Student: The target is the ComF family protein of Kerstersia gyiorum, possibly just one domain of it: MPCAACLADLRQGQQRLPPLALAGLASICEAFAYTPPGDVLVWQYKVELRLRHARLLANLMADAWLAQAGSAPRRVLVPVPSSRRSLQRRGFNPARELSRHLARRLGAEEQPAWLRRTETEHKQAALGRQARRAILDGVFHCPQRIGGNAVLLVDDVVTTGSTASAAALALKAAGASSVALLAAARVPPPDWATDT

The starting binder is a nanobody, numbered sequentially along its chain: QVQLVESGGGLVQPGGSLRLSCAASGSIGYILRVGWYRQAPGEQRESVASMFSGGTTKYADSVKGRFTISRDNAKNTVALQMNSLKPEDTAVYYCHADILYDSDAEDYWGQGTQVTVSS

Structure prediction before any mutation:
């Protein structure tokens, strides 16, 4: 559990990441970068399943969103669905838990049913960015028309943003007027993997 | 998808040193955390050292000051330098990684390498 000093470090240690422009997304907001101490905090939430971090993360996300959005009209919150494998392993959707707390904190409507995820047997790892994006086509769909609502897409961790872009395009195809992304953390492009 | 292969284990005298290496191959996503666990016969597996790709390192209290985790991003390898080895460090050491594929995290284990510190 992070202490008050660790929370201050999260806010002060947030680094400026390169701009990220993605199809379907009007804007991207993250509460912090995947750097110390945020790297451990996100890992504890997402991998060690420390659900009690959900309220803390959602509060940080709400603060970042309110600072960026100001008095802009409210958006409907839609969490990115987990894959079936991830749900079986964890028993919950980390983005959904954040979205639930965000809805209360922001006084916003949540519509998790607006995004469905189709399971496939394809593997995303080590593919180039363009090929990975092609695999994500059709993975998400919105099963209903959503009538021109502005959407705030919620996720816990964003890397390239390919998942968020695919989700946003599905929402726009269903009639969303605008989709913005709010994440707990953004990971800079990896210097760890040597994909070829 | 991902294969983790440890090397560098062996027999060493108390006070000696060993350097373990973990090589990753296959469909490698974004490494969130990589680290070393160990398990002695009849004991539970325990975390020894972790390196988070964001920069944080963590160590078990029993190895602080003696073990150092490091990485070579160009070779997709992680090393554990083990100095001042003690008989209680005798165990099978496993490489373990948490890897993010876009929004999904998965973990992988190596096969293990034996470290024996013979008094």
């Amino acid at each position: 559990m992070p202490c008050a000093a660790c929370l201050a470090d999260l806010r002060q240690g947030q680094q400026r990441l390169p701009p990220l422009a993605l199809a379907g997304l009007a804007s991207i907001c993250e509460a912090f970068a995947y750097t110390p101490p945020g790297d451990v905090l996100v890992w504890q939430y997402k991998v060690e399943l420390r659900l009690r971090h959900a309220r803390l993360l959602a509060n940080l996300m709400a603060d970042a969103w309110l600072a960026q959005a100001g008095s802009a009209p409210r958006r409907v919150l839609v969490p990115v669905p987990s894959s079936r494998r991830s749900l079986q392993r964890r028993g919950f959707n980390p983005a959904r838990e954040l979205s639930r707390h965000l809805a209360r904190r922001l006084g916003a409507e949540e519509q998790p049913a607006w995004l469905r995820r189709t399971e496939t047997e394809h593997k995303q790892a080590a593919l180039g960015r363009q090929a990975r994006r092609a695999i994500l086509d059709g993975v998400f769909h919105c099963p209903q028309r959503i009538g021109g609502n502005a959407v705030l897409l919620v996720d816990d961790v964003v890397t390239t943003g390919s998942t968020a872009s695919a989700a946003a395009l599905a929402l726009k195809a269903a009639g969303a007027s605008s989709v913005a992304l709010l994440a707990a953390a953004r990971v800079p492009p990896p210097d760890w993997a040597t994909d070829t | 998808q991902v294969q983790l292969v440890e090397s560098g284990g062996g027999l060493v005298q108390p006070g000696g040193s060993l350097r373990l290496s973990c090589a990753a191959s296959g469909s490698i996503g974004y490494i969130l955390r990589v680290g070393w666990y160990r398990q002695a016969p009849g004991e539970q597996r325990e975390s020894v050292a972790s390196m988070f790709s964001g920069g944080t390192t963590k160590y078990a209290d029993s190895v602080k000051g003696r073990f150092t985790i490091s990485r070579d991003n160009a070779k997709n390898t992680v090393a554990l330098q083990m100095n001042s080895l003690k008989p209680e460090d005798t165990a099978v050491y496993y490489c373990h990684a948490d890897i993010l594929y876009d929004s999904d995290a998965e973990d992988y284990w190596g096969q293990g390498t034996q470290v024996t510190v013979s008094s």

Where do they meet?

Tutor: The target offers a largely hydrophobic patch around Tyr34, Val40, Trp43 and Val47, with Asp39 and Lys46 alongside, and a polar region including Ser83, Arg89 and Arg117. The binder's CDR1 touches Tyr34, Thr159 and Trp192, CDR2 lies against Asp39, Val40 and Trp43, and CDR3 reaches from Trp43 to the polar region. Every structure and binding outcome here comes from computation, with no experiment behind it.

Student: What does p.Gly54Ile do to the starting binder?

Tutor: It is predicted to impair binding severely, and no reliable pose emerges. Gly54 in CDR2 only grazes target Tyr34, Thr35, Pro36 and Asp39. There may be little room for a side chain, or the loop may need glycine's flexibility. The starting binder remains the working design.

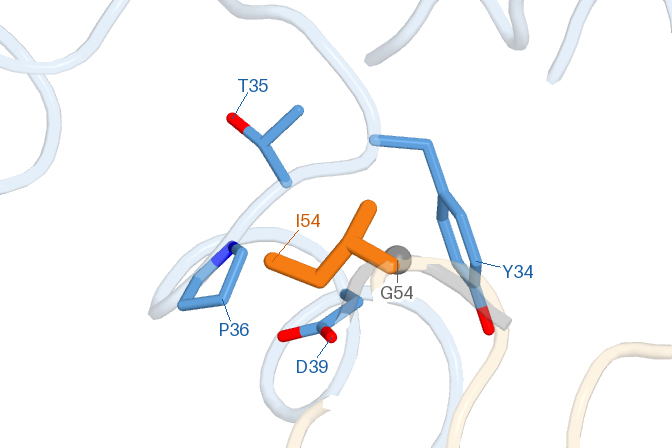
Binder p.Gly54Ile laid onto the earlier pose, with the old residue gray, the new one orange, and target Tyr34, Thr35, Pro36 and Asp39 blue. In every panel, a dashed line is a polar contact in that particular model; a bond that most other predictions lack is treated as absent in the text.

Student: And p.Tyr30Trp, in CDR1?

Tutor: The modelled interaction gets stronger. Tyr30 rests against target Thr159, Thr160 and Pro190; tryptophan keeps these and adds Val187, Pro188 and Pro189. Its larger ring plausibly suits this nonpolar, proline-rich stretch. This becomes the working design.

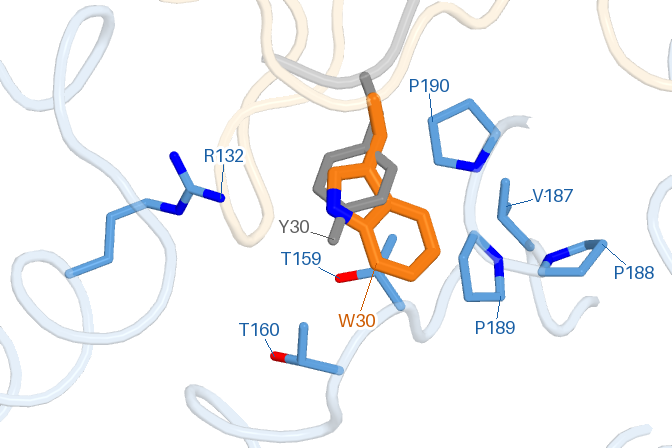
Binder p.Tyr30Trp beside target Thr159, Thr160 and Val187 to Pro190.

Student: What about p.Ile31Phe + p.Thr56Phe + p.Tyr108Arg?

Tutor: Predicted binding is much weaker, with no dependable pose, so the mutations are dropped. In the working design, Ile31 touches target Trp192, Tyr108 brushes Ala125, and Thr56 hydrogen-bonds to Asp39 while contacting Val40. Phenylalanine lacks threonine's hydroxyl, a possible cost, though the three effects cannot be separated.

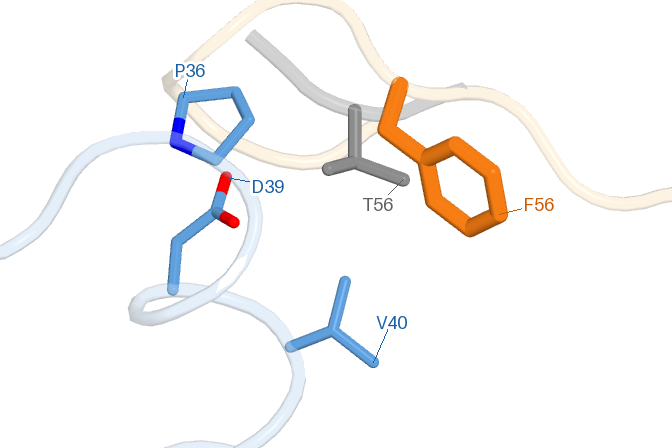
Binder p.Thr56Phe near target Pro36, Asp39 and Val40.

Student: How does p.Gly26Ile + p.Ile31Leu + p.Phe52Ser fare?

Tutor: It is predicted to impair binding greatly and cannot be placed with confidence. Binder Gly26 has no steady contact and Ile31 touches target Trp192, while Phe52 covers target Asp39, Val40 and Trp43. Replacing that ring with a small polar group is my main suspect. The working design stands.

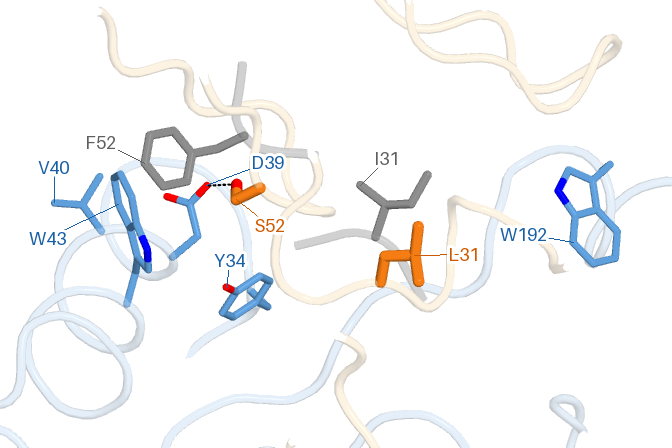
Binder p.Phe52Ser and p.Ile31Leu with target Asp39, Val40, Trp43 and Trp192.

Student: Next is p.Trp30Phe + p.Asp104Glu + p.Glu106Asp.

Tutor: Together they are predicted to improve binding, and all three enter the working design. The pose shifts, and Phe30 leaves the target's prolines to sit against Tyr34, Thr159 and Val187. In CDR3, Asp104 has a hydrogen bond to target Ser83; the longer Glu104 keeps it, also bonds to that residue's backbone, contacts Ser82 and forms a salt bridge with Arg117. Asp106 pairs with target Arg89 as well as Arg85.

Elsewhere, binder Leu32 gains target Trp43, while binder Ile31 and Val34 leave Trp192. Better placement of the acids among the arginines may help, but no single mutation can take the credit.

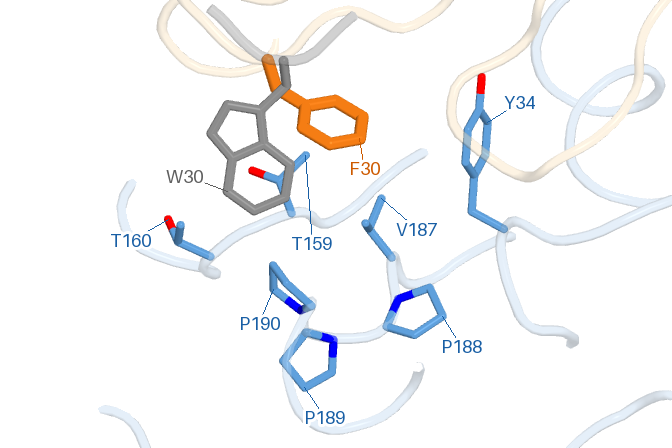
Binder p.Trp30Phe with target Tyr34, Thr159, Val187 and the neighbouring prolines.

Student: What happens with p.Phe52Ile alone?

Tutor: The modelled interaction gets far weaker, and no trustworthy pose remains. Isoleucine is hydrophobic too, but it is shorter and branches near the backbone, so it probably cannot span target Asp39, Val40 and Trp43 as the ring does. Phe52 stays.

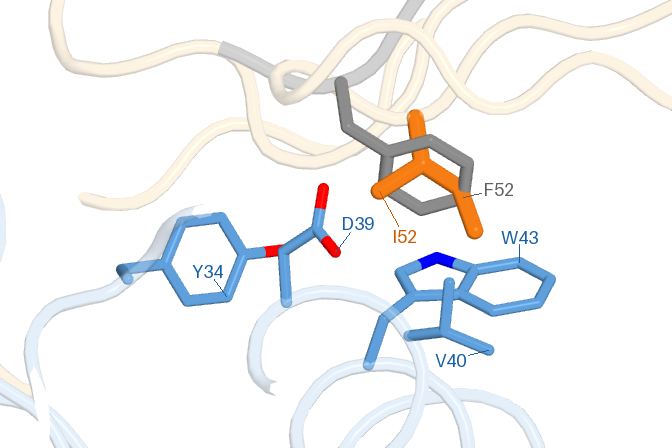
Binder p.Phe52Ile facing target Tyr34, Asp39, Val40 and Trp43.

Student: And p.Leu32Gly + p.Asp102Tyr + p.Ala105Pro?

Tutor: These are predicted to impair binding heavily and are discarded. The binder adopts a different pose. Gly32 hardly reaches target Tyr34, losing leucine's backbone hydrogen bond there and its contact with Trp43. Tyr102 trades bonds to target Arg117 and Gln124 for contact with Gly128, Arg129 and Thr160. Pro105 lies against target Val157 and Thr159, without alanine's backbone bonds to Arg89 and Arg90. The new packing apparently cannot replace the lost anchors.

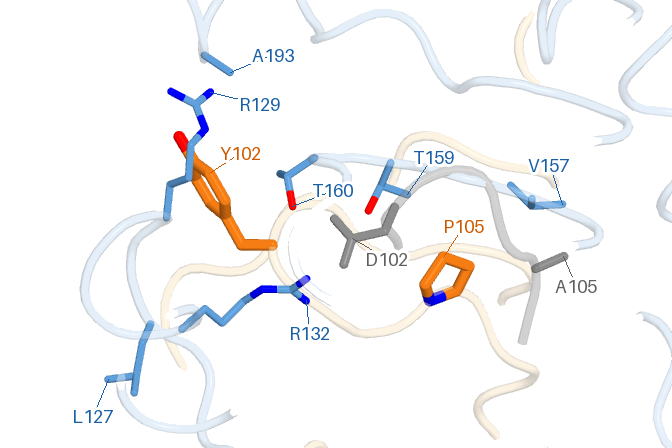
Binder p.Asp102Tyr and p.Ala105Pro, with the old binder laid onto the new pose, near target Arg129, Val157, Thr159 and Thr160.

Student: What of p.Gly54Asp + p.Tyr101Asp + p.Asp106Tyr?

Tutor: Predicted binding falls sharply, no pose is convincing, and the working design is unchanged. Binder Tyr101 has no steady contact to lose. Tyr106, however, cannot keep the salt bridges to target Arg85 and Arg89, and Asp54 replaces glycine with a negative charge near target Asp39. Either could be responsible.

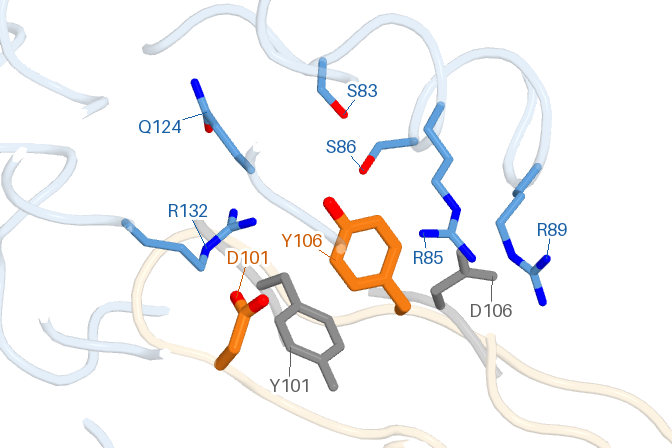
Binder p.Asp106Tyr and p.Tyr101Asp with target Arg85, Arg89, Gln124 and Arg132.

Student: How about p.Phe30Tyr + p.Arg33Lys + p.Asp102Gln?

Tutor: The modelled interaction gets weaker, so none is kept. In a shifted pose, Tyr30 holds target Thr159 and Val187 but loses Tyr34. Lys33 touches target Trp43 as arginine does, and Gln102 keeps the backbone bond to Arg117 but not the bond to Gln124. Binder Leu32 also loses Trp43. Despite gains in CDR3, looser packing on the target's aromatic rings may be the cost.

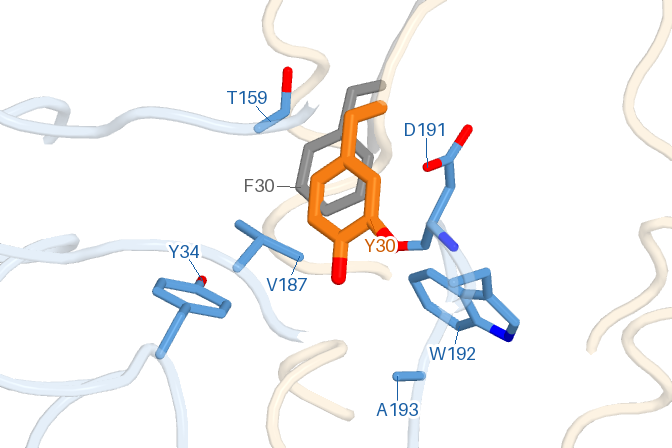
Binder p.Phe30Tyr near target Tyr34, Thr159 and Val187.

Student: What does p.Ser27Leu + p.Ser53Ala + p.Asp106Gly give?

Tutor: It is predicted to impair binding considerably and is set aside. The pose shifts, Leu27 finds target Thr194, and Ala53 settles against Tyr34, which serine only skims. But Gly106 gives up the salt bridges to target Arg85 and Arg89, and binder Leu32 loses Trp43. Those losses seem to outweigh the added packing.

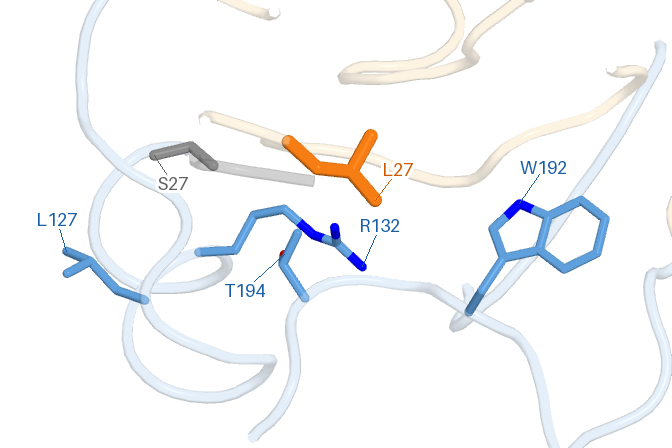
Binder p.Ser27Leu near target Arg132, Trp192 and Thr194.

Student: And p.Ser27Arg + p.Arg33Trp + p.Asp102Ile?

Tutor: Predicted binding is essentially unchanged, so the working design stays. Arg27 merely brushes target Gln124 and Ala126. Trp33 extends from target Trp43 to Lys46 and Val47, and Ile102 swaps its hydrogen bonds for packing on Arg132, Ile135 and Leu136. As the pose shifts, binder Tyr37, Ser47 and Lys58 engage Trp43, while binder Leu32 loses it and Asp98 loses its hydrogen bond there. Gains and losses appear to cancel.

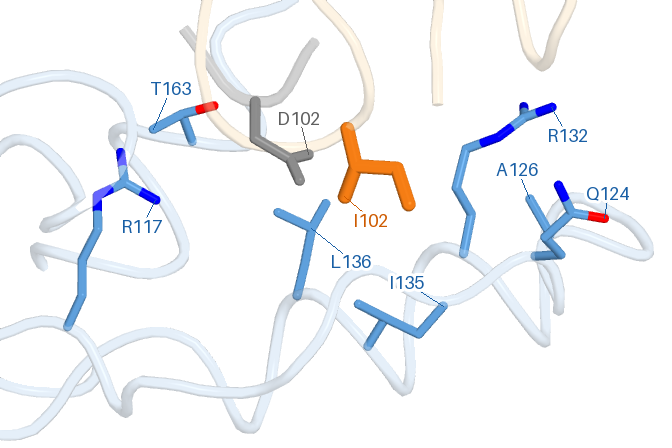
Binder p.Asp102Ile with target Arg117, Gln124, Arg132, Ile135 and Leu136.

Student: What about p.Asp102Ser by itself?

Tutor: The modelled interaction gets much weaker, with no credible pose, and the mutation is left out. Asp102 bonds to target Gln124 and, through a backbone hydrogen bond, to Arg117. Serine could in principle keep the latter, so these contacts do not explain so large a drop.

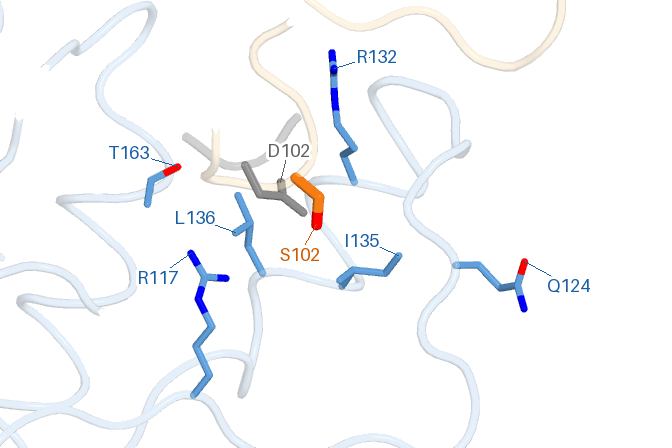
Binder p.Asp102Ser near target Arg117, Gln124 and Thr163.

Student: Then p.Ser27Asp + p.Tyr101Lys + p.Ala105Phe?

Tutor: That combination is predicted to impair binding markedly and is not retained. Binder positions 27 and 101 have no steady contact before or after. Phe105 lies against target Val47 and Arg90 but lacks alanine's backbone bonds to Arg89 and Arg90, and binder Ser103 loses its backbone bond to Lys46. The bulky ring may disturb how CDR3 sits.

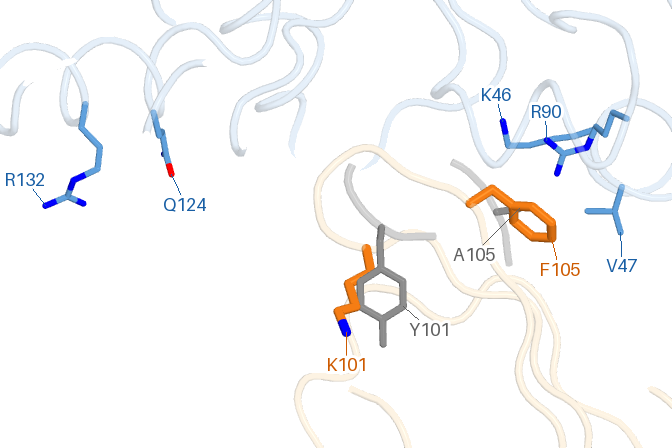
Binder p.Ala105Phe and p.Tyr101Lys with target Lys46, Val47, Arg90 and Gln124.

Student: What follows from p.Thr56Val + p.Asp98Leu + p.Glu104Leu?

Tutor: Predicted binding drops steeply and the pose becomes uncertain, so the working design holds. Each mutation removes a polar side chain: Thr56 bonds to target Asp39, Asp98 to Trp43, and Glu104 to Ser83 and Arg117. Hydrocarbon side chains cannot make those bonds, though which loss matters most is unknown.

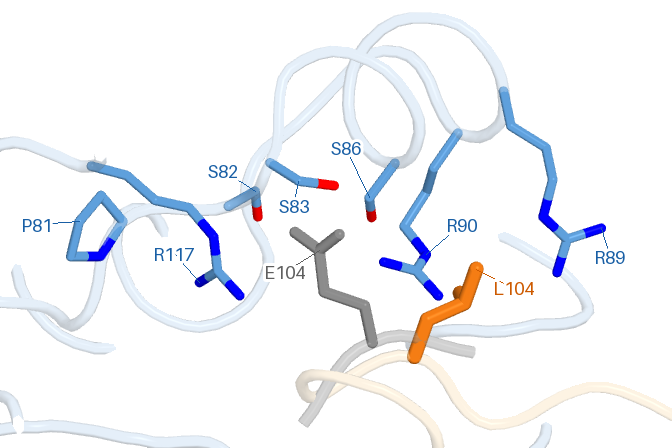
Binder p.Glu104Leu beside target Ser82, Ser83 and Arg117.

Student: And the single mutation p.Leu32Phe?

Tutor: It is predicted to impair binding substantially, so it is not adopted. Phe32 keeps leucine's contacts with target Tyr34 and Trp43 and adds Lys46 and Val47. New contacts also appear with target Arg132 and Trp192, though binder Asp102 loses its backbone bond to Arg117. The contacts hardly explain the size of the drop; perhaps the rigid ring fits awkwardly.

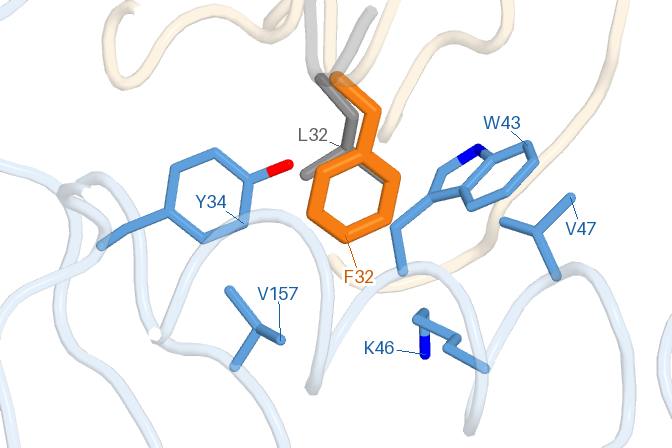
Binder p.Leu32Phe among target Tyr34, Trp43, Lys46 and Val47.

Student: How does p.Leu32Met + p.Ser53Thr + p.Asp102Ser turn out?

Tutor: The modelled interaction gets stronger, making this the working design. Met32 preserves the backbone bond to target Tyr34 and the packing on Tyr34 and Trp43, and reaches Lys46. Phenylalanine reaches it too, so any benefit may lie in methionine's flexibility. Thr53 only skims Tyr34, like serine. Ser102 keeps the backbone bond to target Arg117 and loses Gln124. Since p.Asp102Ser alone is predicted to impair binding, its effect seems to depend on the accompanying mutations.

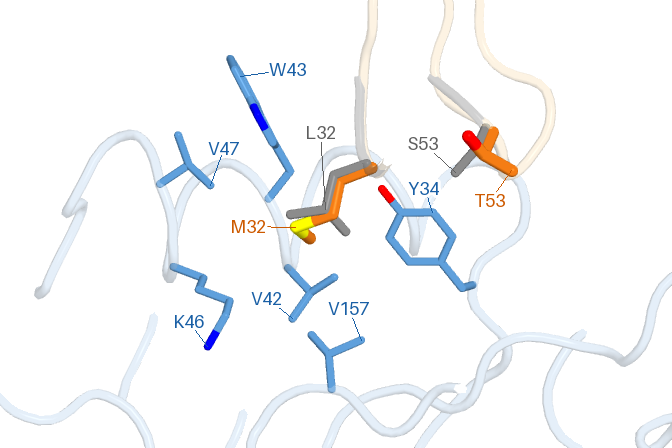
Binder p.Leu32Met and p.Ser53Thr with target Tyr34, Trp43 and Lys46.

Student: What about p.Phe30Tyr + p.Met32Leu + p.Ser102Asp?

Tutor: These are predicted to impair binding strongly, and the working design is kept. Tyr30 leaves target Tyr34 while gaining Thr160, Pro189 and Pro190. Leu32 retains Tyr34 but loses Trp43 and Lys46. Asp102 bonds to target Thr159 and Thr163 instead of Arg117, and binder Glu104 loses its packing on Ser82 and Ser83. Both CDR1 and CDR3 seem to slip from useful positions.

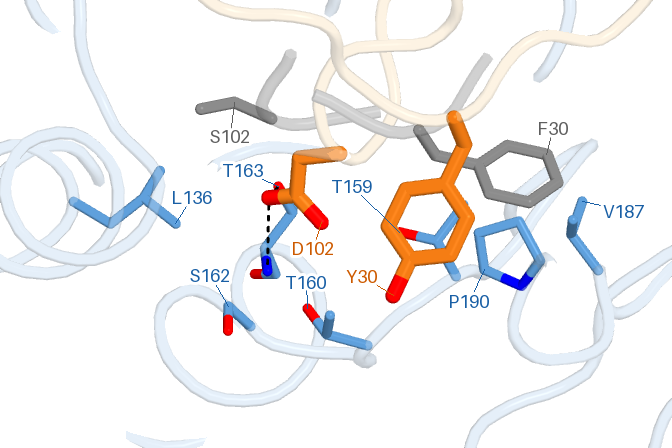
Binder p.Phe30Tyr and p.Ser102Asp near target Thr159, Thr163, Val187 and Pro190.

Student: And p.Phe52Met + p.Ser102Trp + p.Tyr108Ala?

Tutor: The modelled interaction gets weaker, so these are dropped. Met52 covers the same target residues as phenylalanine, and binder position 108 has no steady contact either way. Trp102 keeps the Arg117 bond and adds packing on target Val139, Ser162 and Thr163. However, binder Met32 loses Lys46, Lys58 loses Val40, and Ser103 loses its hydrogen bond to Thr163, possibly crowded out by the tryptophan.

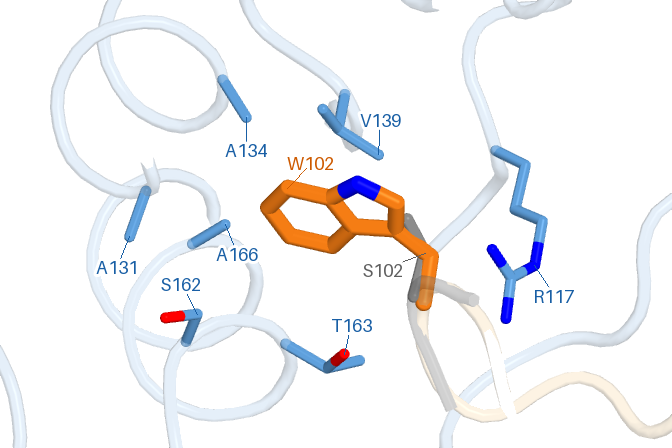
Binder p.Ser102Trp with target Arg117, Val139, Ser162 and Thr163.

Student: Which design comes out best overall?

Tutor: The one carrying p.Tyr30Phe + p.Leu32Met + p.Ser53Thr + p.Asp102Ser + p.Asp104Glu + p.Glu106Asp relative to the start. It is predicted to improve binding greatly, and its modelled interface is confident. Its sequence is: QVQLVESGGGLVQPGGSLRLSCAASGSIGFIMRVGWYRQAPGEQRESVASMFTGGTTKYADSVKGRFTISRDNAKNTVALQMNSLKPEDTAVYYCHADILYSSEADDYWGQGTQVTVSS

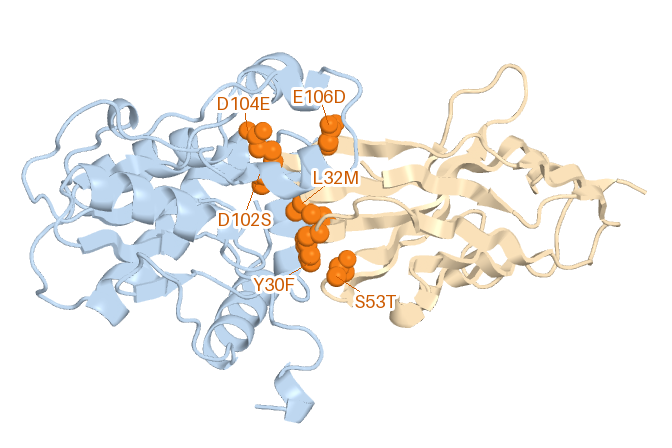
The whole final complex, with the target pale blue, the binder pale orange, and side chains that differ from the start as orange spheres.

Student: So what does this target want from a binder?

Tutor: The predictions favor well-fitted hydrophobic packing around target Tyr34 and Trp43. On the binder, that means Phe52 over Val40 and Trp43, flexible Met32 between Tyr34, Trp43 and Lys46, and phenylalanine or tryptophan rather than tyrosine at position 30, near Thr159 and Val187.

They also favor polar anchors: binder Thr56 at target Asp39, Asp98 at Trp43, Glu104 at Ser83 and Arg117, and Asp106 at Arg89. Small residues at binder positions 54 and 105 look safest, while position 102 depends on context. Much of this is inferred from combined mutations.

The predictions argue against isoleucine at binder position 52 or 54, phenylalanine at 32, and removing the acids that face the target's arginines. They also warn against adding bulk simply to touch more of the target, since new contacts often come at the expense of existing hydrogen bonds.